# Fitting a minibinder to a DUF2441 domain-containing protein

This site on a DUF2441 domain-containing protein from the Rhizobium/Agrobacterium group mixes aromatic and aliphatic side chains with charged groups and polar loops. A binder has to cover the greasy parts while finding partners for any polar atoms it takes away from water.

Target sequence: MAIFYHCAPVKLGVGSIIEPGNWGRVITIWAYRHNLYHREMVFEHVRQIMKPEAPSRMEALFACLSLDEARSYCAVEDQKSALIYECETLDDDANTYIAPLNAFSMKTVEYDMALQYWHAAFPLSEASTALTNFMGVGRVAYEVVTMSRLRVISPAIDPFG

Starting minibinder, 63 residues: MTKEEAFEIVFNSDDEEEIRQAAIRLLKIAQDNPDAISPSQMYNVAVKAYWLGVEPEEVEEVD

A model of the two together, with the target as the first chain:
Amino acid sequence: MAIFYHCAPVKLGVGSIIEPGNWGRVITIWAYRHNLYHREMVFEHVRQIMKPEAPSRMEALFACLSLDEARSYCAVEDQKSALIYECETLDDDANTYIAPLNAFSMKTVEYDMALQYWHAAFPLSEASTALTNFMGVGRVAYEVVTMSRLRVISPAIDPFG
Amino acid sequence: MTKEEAFEIVFNSDDEEEIRQAAIRLLKIAQDNPDAISPSQMYNVAVKAYWLGVEPEEVEEVD
Repeated sequence: MAIFYHCAPVKLGVGSIIEPGNWGRVITIWAYRHNLYHREMVFEHVRQIMKPEAPSRMEALFACLSLDEARSYCAVEDQKSALIYECETLDDDANTYIAPLNAFSMKTVEYDMALQYWHAAFPLSEASTALTNFMGVGRVAYEVVTMSRLRVISPAIDPFG
Repeated sequence: MTKEEAFEIVFNSDDEEEIRQAAIRLLKIAQDNPDAISPSQMYNVAVKAYWLGVEPEEVEEVD
């Protein structure tokens, strides 16, 4: 069991279960004409080449490793209405990777962003020592990409305070 | 309704129907000009529209 912080723009109750694949469904329905969908297709293509053992972003669920990272994520873009939920994993054997959010800040083509993202991605099982040391520095943001369901275990947390 | 007004509603309103209408407007803006909405903005609007049950034809019918 792991504890992750999930950002969502909707109100969820304690005990709510969040299924993987929501992002892939949402962008397929609403963003298929938008660069957001096209970027995700590039990321999926690169995953299949470089890190096929990692979960597809189209099928996965996304979270942050800490509350501080979740707050930073919510504050960086026009995501002011997002709410943060502390969650526990329900599927401990589920494929779960840690990947760098700073790939999205590169001023370059999406293919290069995807190369950086998947090159630097690593399985959660390799993260425990690195996460402990990294949390003291706070310089590189990561996201969790997981095939696990999450259960909400906290009320909504205000990203700003 | 301007893009900025619609985002204000989507992010700050407590009224689900008001949020639905603002999200529909933003999705139409994005359909007409994908560059008007950033990927992060698109993510947030699309998730809210999905959770609030917005149907694709509601967006197609916006003037």

All structures and binding effects described here were computed, not measured in a laboratory.

In the starting model, the binder's third helix supplied most of the interface, and side chains from several parts of the binder surrounded target Trp30. Each mutant was made from the best design so far and compared with it.

## The rim of the interface

Binder Glu60, in helix 4, had no steady contact with the target. Mutating Glu60 to Ala left predicted affinity about the same, and the change was not kept. Alanine made no steady contact either, which probably explains the indifference.

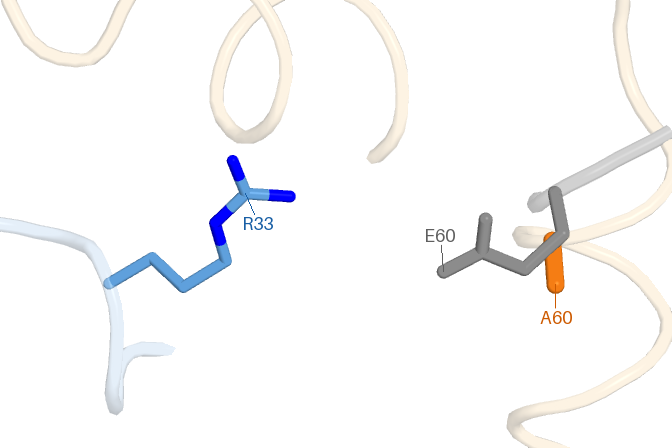
Glu60 to Ala near target Arg33, with the old side chain in gray, the new one in orange and the target in blue. These views use one predicted model apiece and draw its polar contacts as dashes; only those that persist from model to model count as bonds in the text.

The next mutant combined Phe11 to Met, Leu27 to Glu and Pro34 to Gly. Phe11, in helix 1, had rested against target Ser81, Leu27 in helix 2 against target Trp30, and the loop residue Pro34 against target His34. Predicted affinity decreased sharply, and the mutant was dropped. It could not be placed reliably on the target. A charge beside the indole or a looser loop might be responsible, but the mutations were not separated.

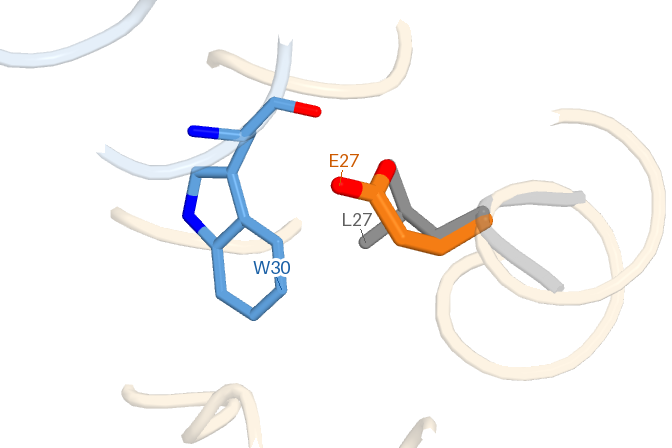
Leu27 to Glu beside target Trp30, with the mutant laid onto the earlier pose.

Glu55 to Ser altered a binder loop residue that only grazed target Trp30. The mutant was predicted to bind about equally well and was set aside. Serine remained just as peripheral, and small contact shifts elsewhere apparently mattered little.

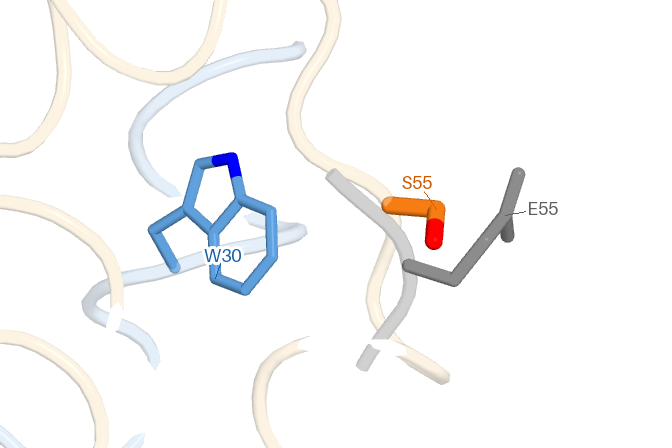
Glu55 to Ser near target Trp30.

## Helix 3 and its neighbors

Asn44 to Tyr put an aromatic ring in helix 3, where a small amide had leaned on target Gln79. This was predicted to destabilize the complex severely, so Asn44 stayed. No dependable binding geometry emerged; the rigid ring may have been too bulky to fit against that target loop.

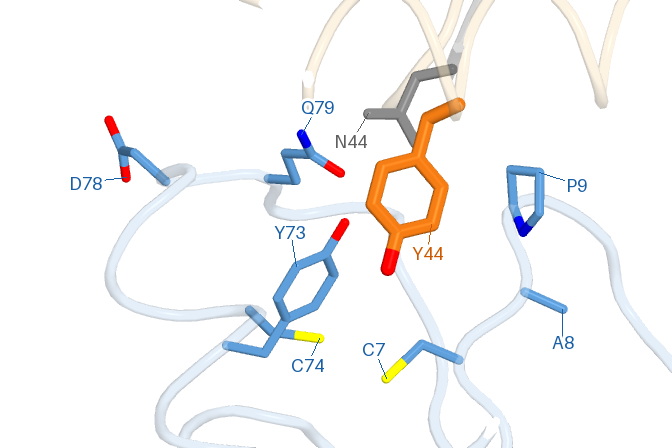
Asn44 to Tyr among target residues including Pro9, Tyr73, Asp78 and Gln79.

Phe11 to Asn replaced the ring that lay against target Ser81. Predicted affinity was essentially unchanged, and Phe11 was retained. Asparagine merely brushed target Lys80 and Ser81, suggesting that the aromatic contact contributed little.

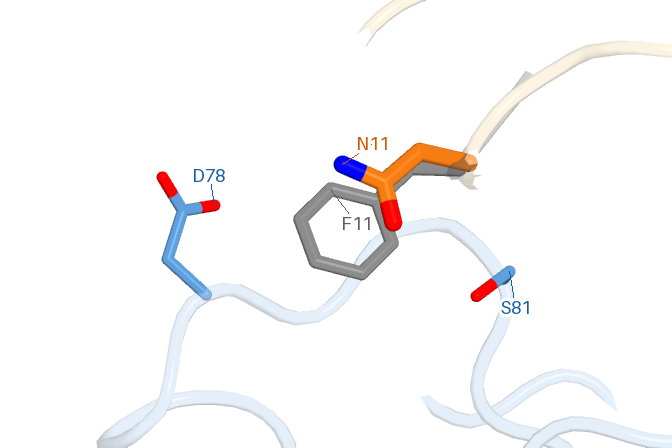
Phe11 to Asn with target Asp78 and Ser81.

In helix 3, binder Ala46 sat against target Trp30. With Ala46 to His, predicted affinity was far lower, and the mutation was discarded. The bound position became uncertain, plausibly because a space suited to a methyl group could not hold an imidazole.

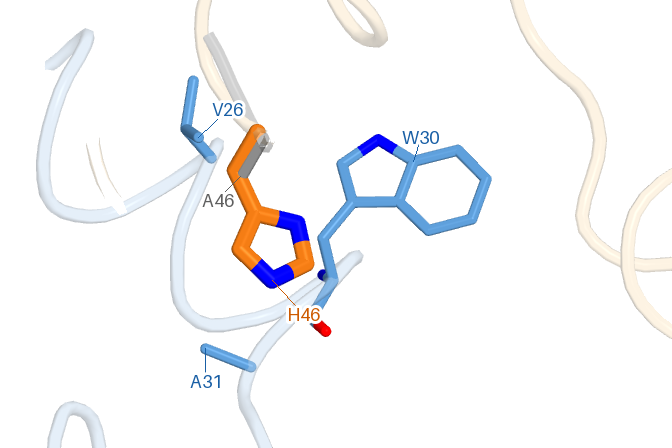
Ala46 to His, superimposed on the earlier pose, with target Val26, Trp30 and Ala31.

Ser40 to His enlarged a helix 3 residue that hydrogen-bonded to target Glu77. Predicted binding held steady, so serine stayed. Histidine preserved the bond and also lay against the glutamate, apparently doing much the same job.

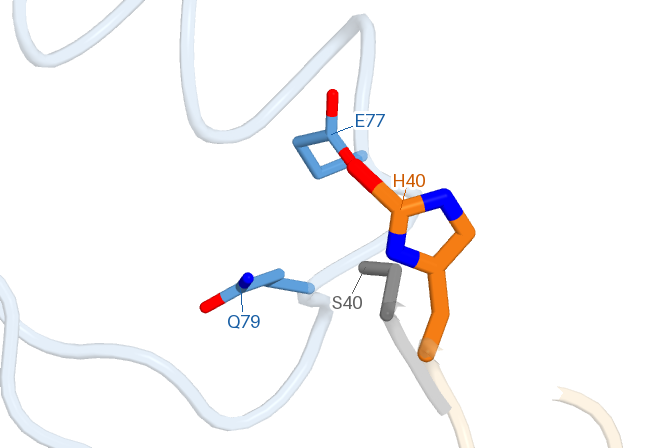
Ser40 to His with target Glu77 and Gln79.

Near the start of helix 3, binder Pro39 touched target His34 and Leu36. Pro39 to Tyr was predicted to boost binding, and this mutant became the best design so far. Tyrosine kept both contacts, reached target Asn35 and Arg39, and hydrogen-bonded to target Glu110. Binder Pro34 also gained contact with target Arg33. The likely advantage was a broad ring that covered more surface while delivering a hydroxyl to a carboxylate.

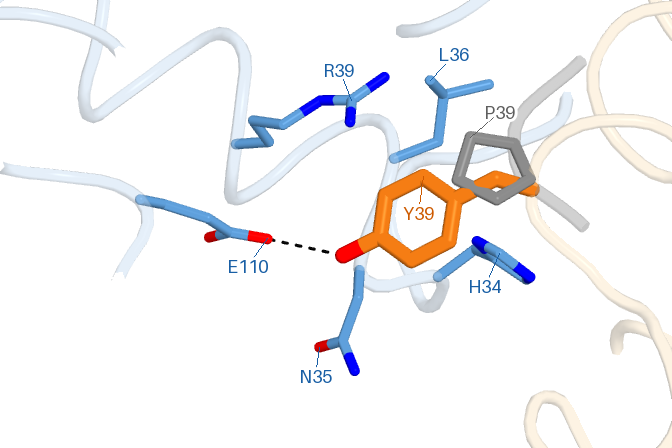
Pro39 to Tyr with target His34, Asn35, Leu36, Arg39 and Glu110.

On this Tyr39 background, Val54 to Ala trimmed a loop side chain that rested on target Trp30. Predicted affinity decreased, and valine was kept. Alanine still touched the indole, but binder Gln31 lost a backbone hydrogen bond to target Arg33, and binder Tyr39 lost contact with target His34. Valine's bulk may help seat the wider interface.

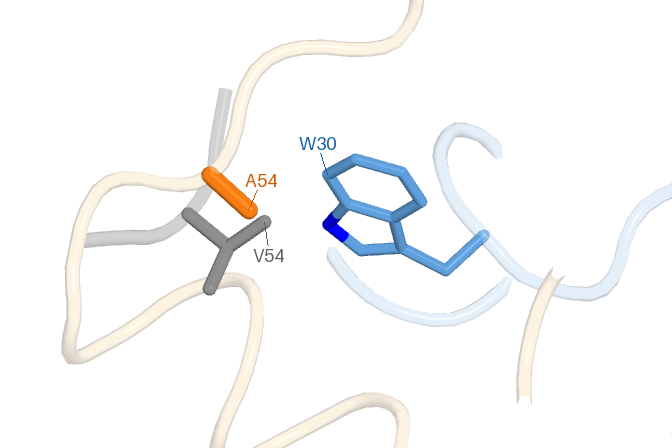
Val54 to Ala beside target Trp30.

## Around target Glu77 and Trp30

Gln31 to Tyr, Pro34 to Tyr and Ser40 to Arg came together. Gln31, in helix 2, had made the backbone hydrogen bond to target Arg33, Pro34 had touched target Arg33 and His34, and Ser40 had bonded to the backbone of target Glu77. The mutant was predicted to bind far worse and was abandoned. Its placement was unreliable. Three larger side chains could have crowded the interface, though none can be blamed individually.

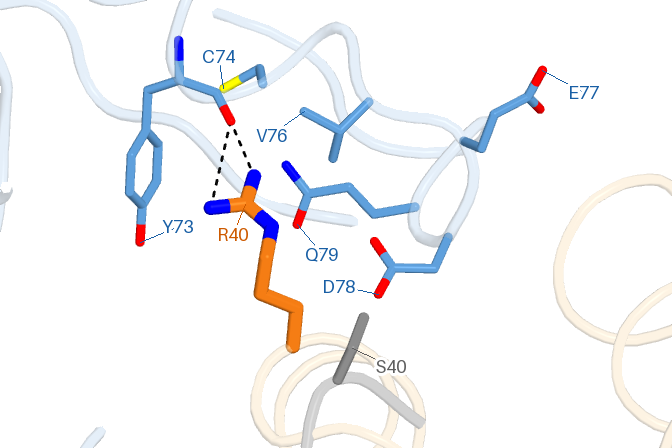
Ser40 to Arg with target residues including Tyr73, Glu77, Asp78 and Gln79.

Tyr43 to Lys exchanged a helix 3 ring, lying against target Trp23 and Gln79, for a flexible cation. Predicted affinity increased, and Lys43 joined Tyr39 in the best design so far. Lysine still touched target Trp23, while adding a hydrogen bond to target Tyr73 and a salt bridge to target Glu77. Binder Val47 also reached that tryptophan, although binder Ser40 stopped packing against the glutamate. Lysine probably suited this mixed patch because it offers both a hydrocarbon stem and a charged tip.

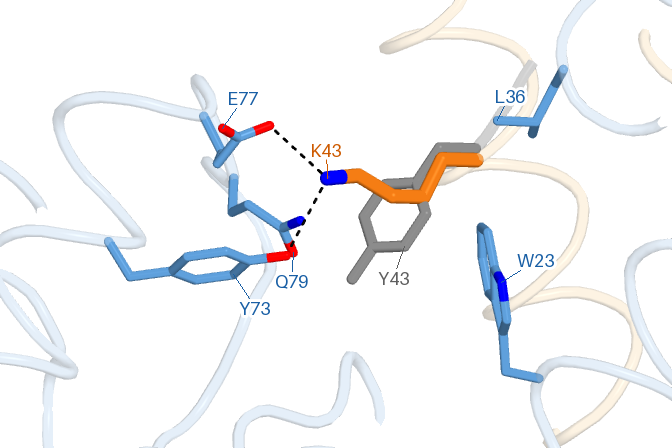
Tyr43 to Lys with target Trp23, Leu36, Tyr73, Glu77 and Gln79.

Ala46 to Gln substituted a flexible amide for the methyl group facing target Trp30. It was predicted to diminish binding greatly and was rejected. As with histidine, no trustworthy arrangement was found. Both results suggest that this spot has little tolerance for larger, polar side chains.

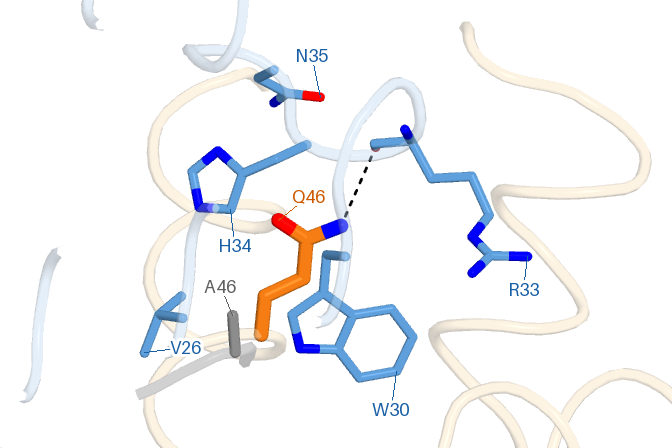
Ala46 to Gln with target Val26, Trp30, Arg33, His34 and Asn35.

## From helix 3 into helix 4

Another mutant carried Lys48 to Leu, Tyr50 to Arg and Pro56 to Lys. Lys48 had touched target Pro9, and Pro56 target Trp30. Tyr50 had lain against target Asn22 and Val26 and hydrogen-bonded to target Arg25. Predicted affinity hardly moved, and none was adopted. The packing contacts survived, and binder Arg50 bonded to target Asn22 but sat near the like charge of target Arg25. Gains and penalties may have cancelled.

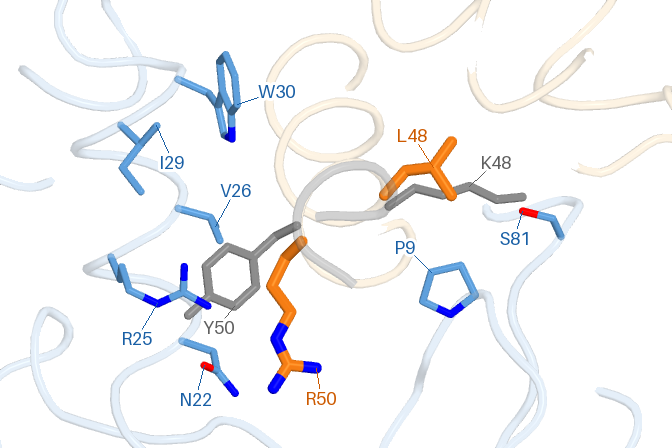
Tyr50 to Arg and Lys48 to Leu with target residues including Pro9, Asn22, Arg25 and Val26.

Val54 to Ile added a carbon to the loop side chain on target Trp30. The complex was predicted to be about as stable as before, so valine remained. Isoleucine kept the contact. Taken with the alanine result, this suggests that valine already supplied enough hydrophobic bulk.

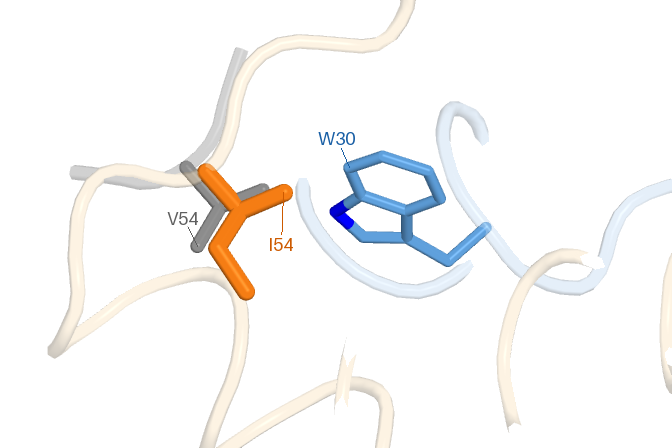
Val54 to Ile beside target Trp30.

Binder Val59, in helix 4, also leaned on target Trp30. After Val59 to Asn, predicted affinity was much lower, and the mutant went no further. The model gave no convincing docked position. Burying an amide among hydrophobic groups probably carried a cost, either at the interface or within the binder's own fold.

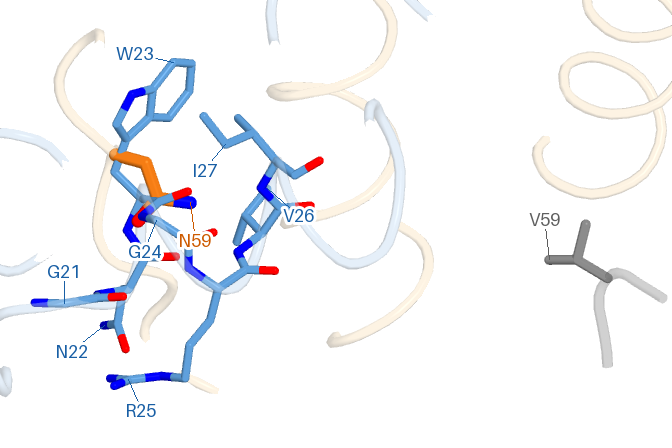
Val59 to Asn, overlaid on the earlier pose, with target residues Gly21 through Ile27.

## Facing the target's loops

Phe11 to Met, Met42 to Ile and Asn44 to Asp were tried jointly. Phe11 had touched target Ser81, and Met42 in helix 3 had spanned target Trp30, Ala31, His34 and Leu36. Asn44 by now only skimmed target Asp78 and Gln79. The combination was predicted to bind worse and was not kept. Binder Met11 preserved its contact and Asp44 made only glancing ones, while Ile42 lost target Trp30 and Ala31. Isoleucine's shorter reach is a plausible cause, but it was not tested alone.

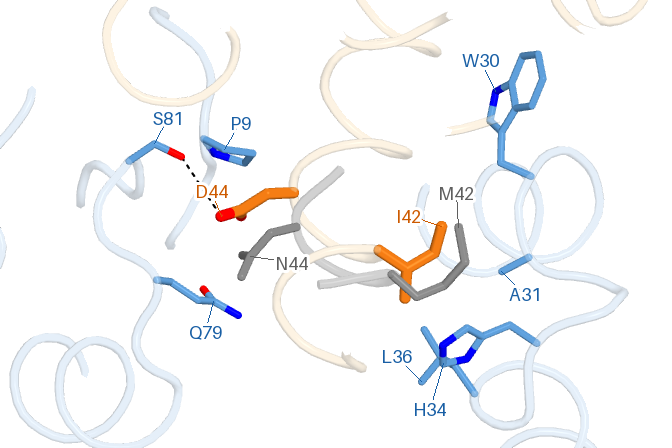
Met42 to Ile and Asn44 to Asp with target residues including Trp30, Ala31, His34, Leu36 and Gln79.

Asp32 to Glu, Asn44 to Gln and Glu61 to Lys were also combined. Asp32 in helix 2 and Glu61 in helix 4 had no steady target contacts, and Asn44 lay at the edge of target Asp78 and Gln79. Predicted affinity was higher, and all three were carried forward. Binder Gln44 hydrogen-bonded to the backbone of target Asp78 and Lys80 and rested against target Gln79, while the other two stayed out of contact. A longer, flexible amide may reach this loop without tyrosine's bulk or aspartate's charge, although the accompanying mutations could also have contributed.

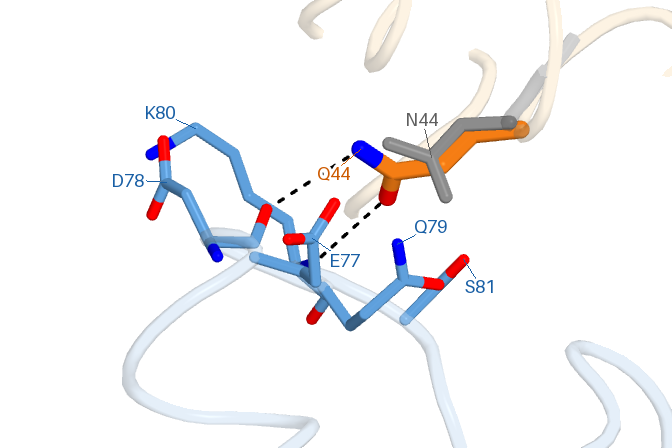
Asn44 to Gln with target residues Glu77 through Ser81.

## The whole interface

The best design overall carried Asp32 to Glu, Pro39 to Tyr, Tyr43 to Lys, Asn44 to Gln and Glu61 to Lys. It was predicted to bind far better than the start, with a confidently modelled interface.

Final sequence: MTKEEAFEIVFNSDDEEEIRQAAIRLLKIAQENPDAISYSQMKQVAVKAYWLGVEPEEVEKVD

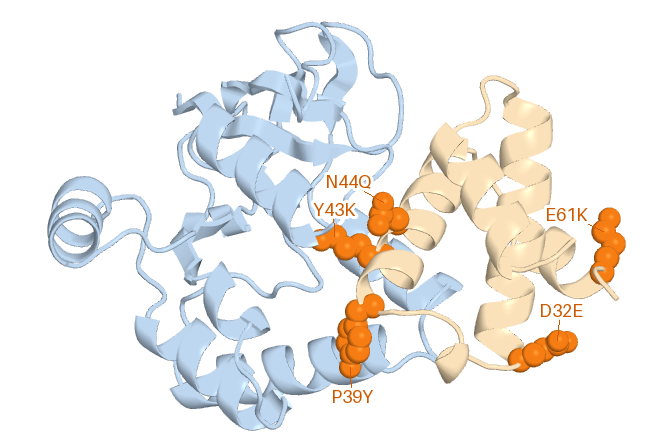
The final complex, with the target pale blue, the binder pale orange and side chains that differ from the start as orange spheres.

The predictions favored a hydrophobic cradle for target Trp30, formed by binder Leu27, Met42, Ala46, Val54, Pro56 and Val59. Within it, they favored a tiny side chain at 46, at least valine's bulk at 54, a nonpolar residue at 59 and, less certainly, methionine's reach at 42.

Around that cradle, they favored side chains that both pack and hydrogen-bond. These were tyrosine at binder position 39, reaching target Glu110; lysine at 43, meeting target Trp23 and Tyr73; and probably glutamine at 44, meeting the target's loop backbone. The lysine's salt bridge was absent from the final model, so it may not be essential.

Binder positions 11, 55 and 60 tolerated the single changes tried, and position 40 accepted histidine. The predictions argued against larger polar residues at 46, an aromatic ring at 44, and shrinking or polarizing the valines around target Trp30.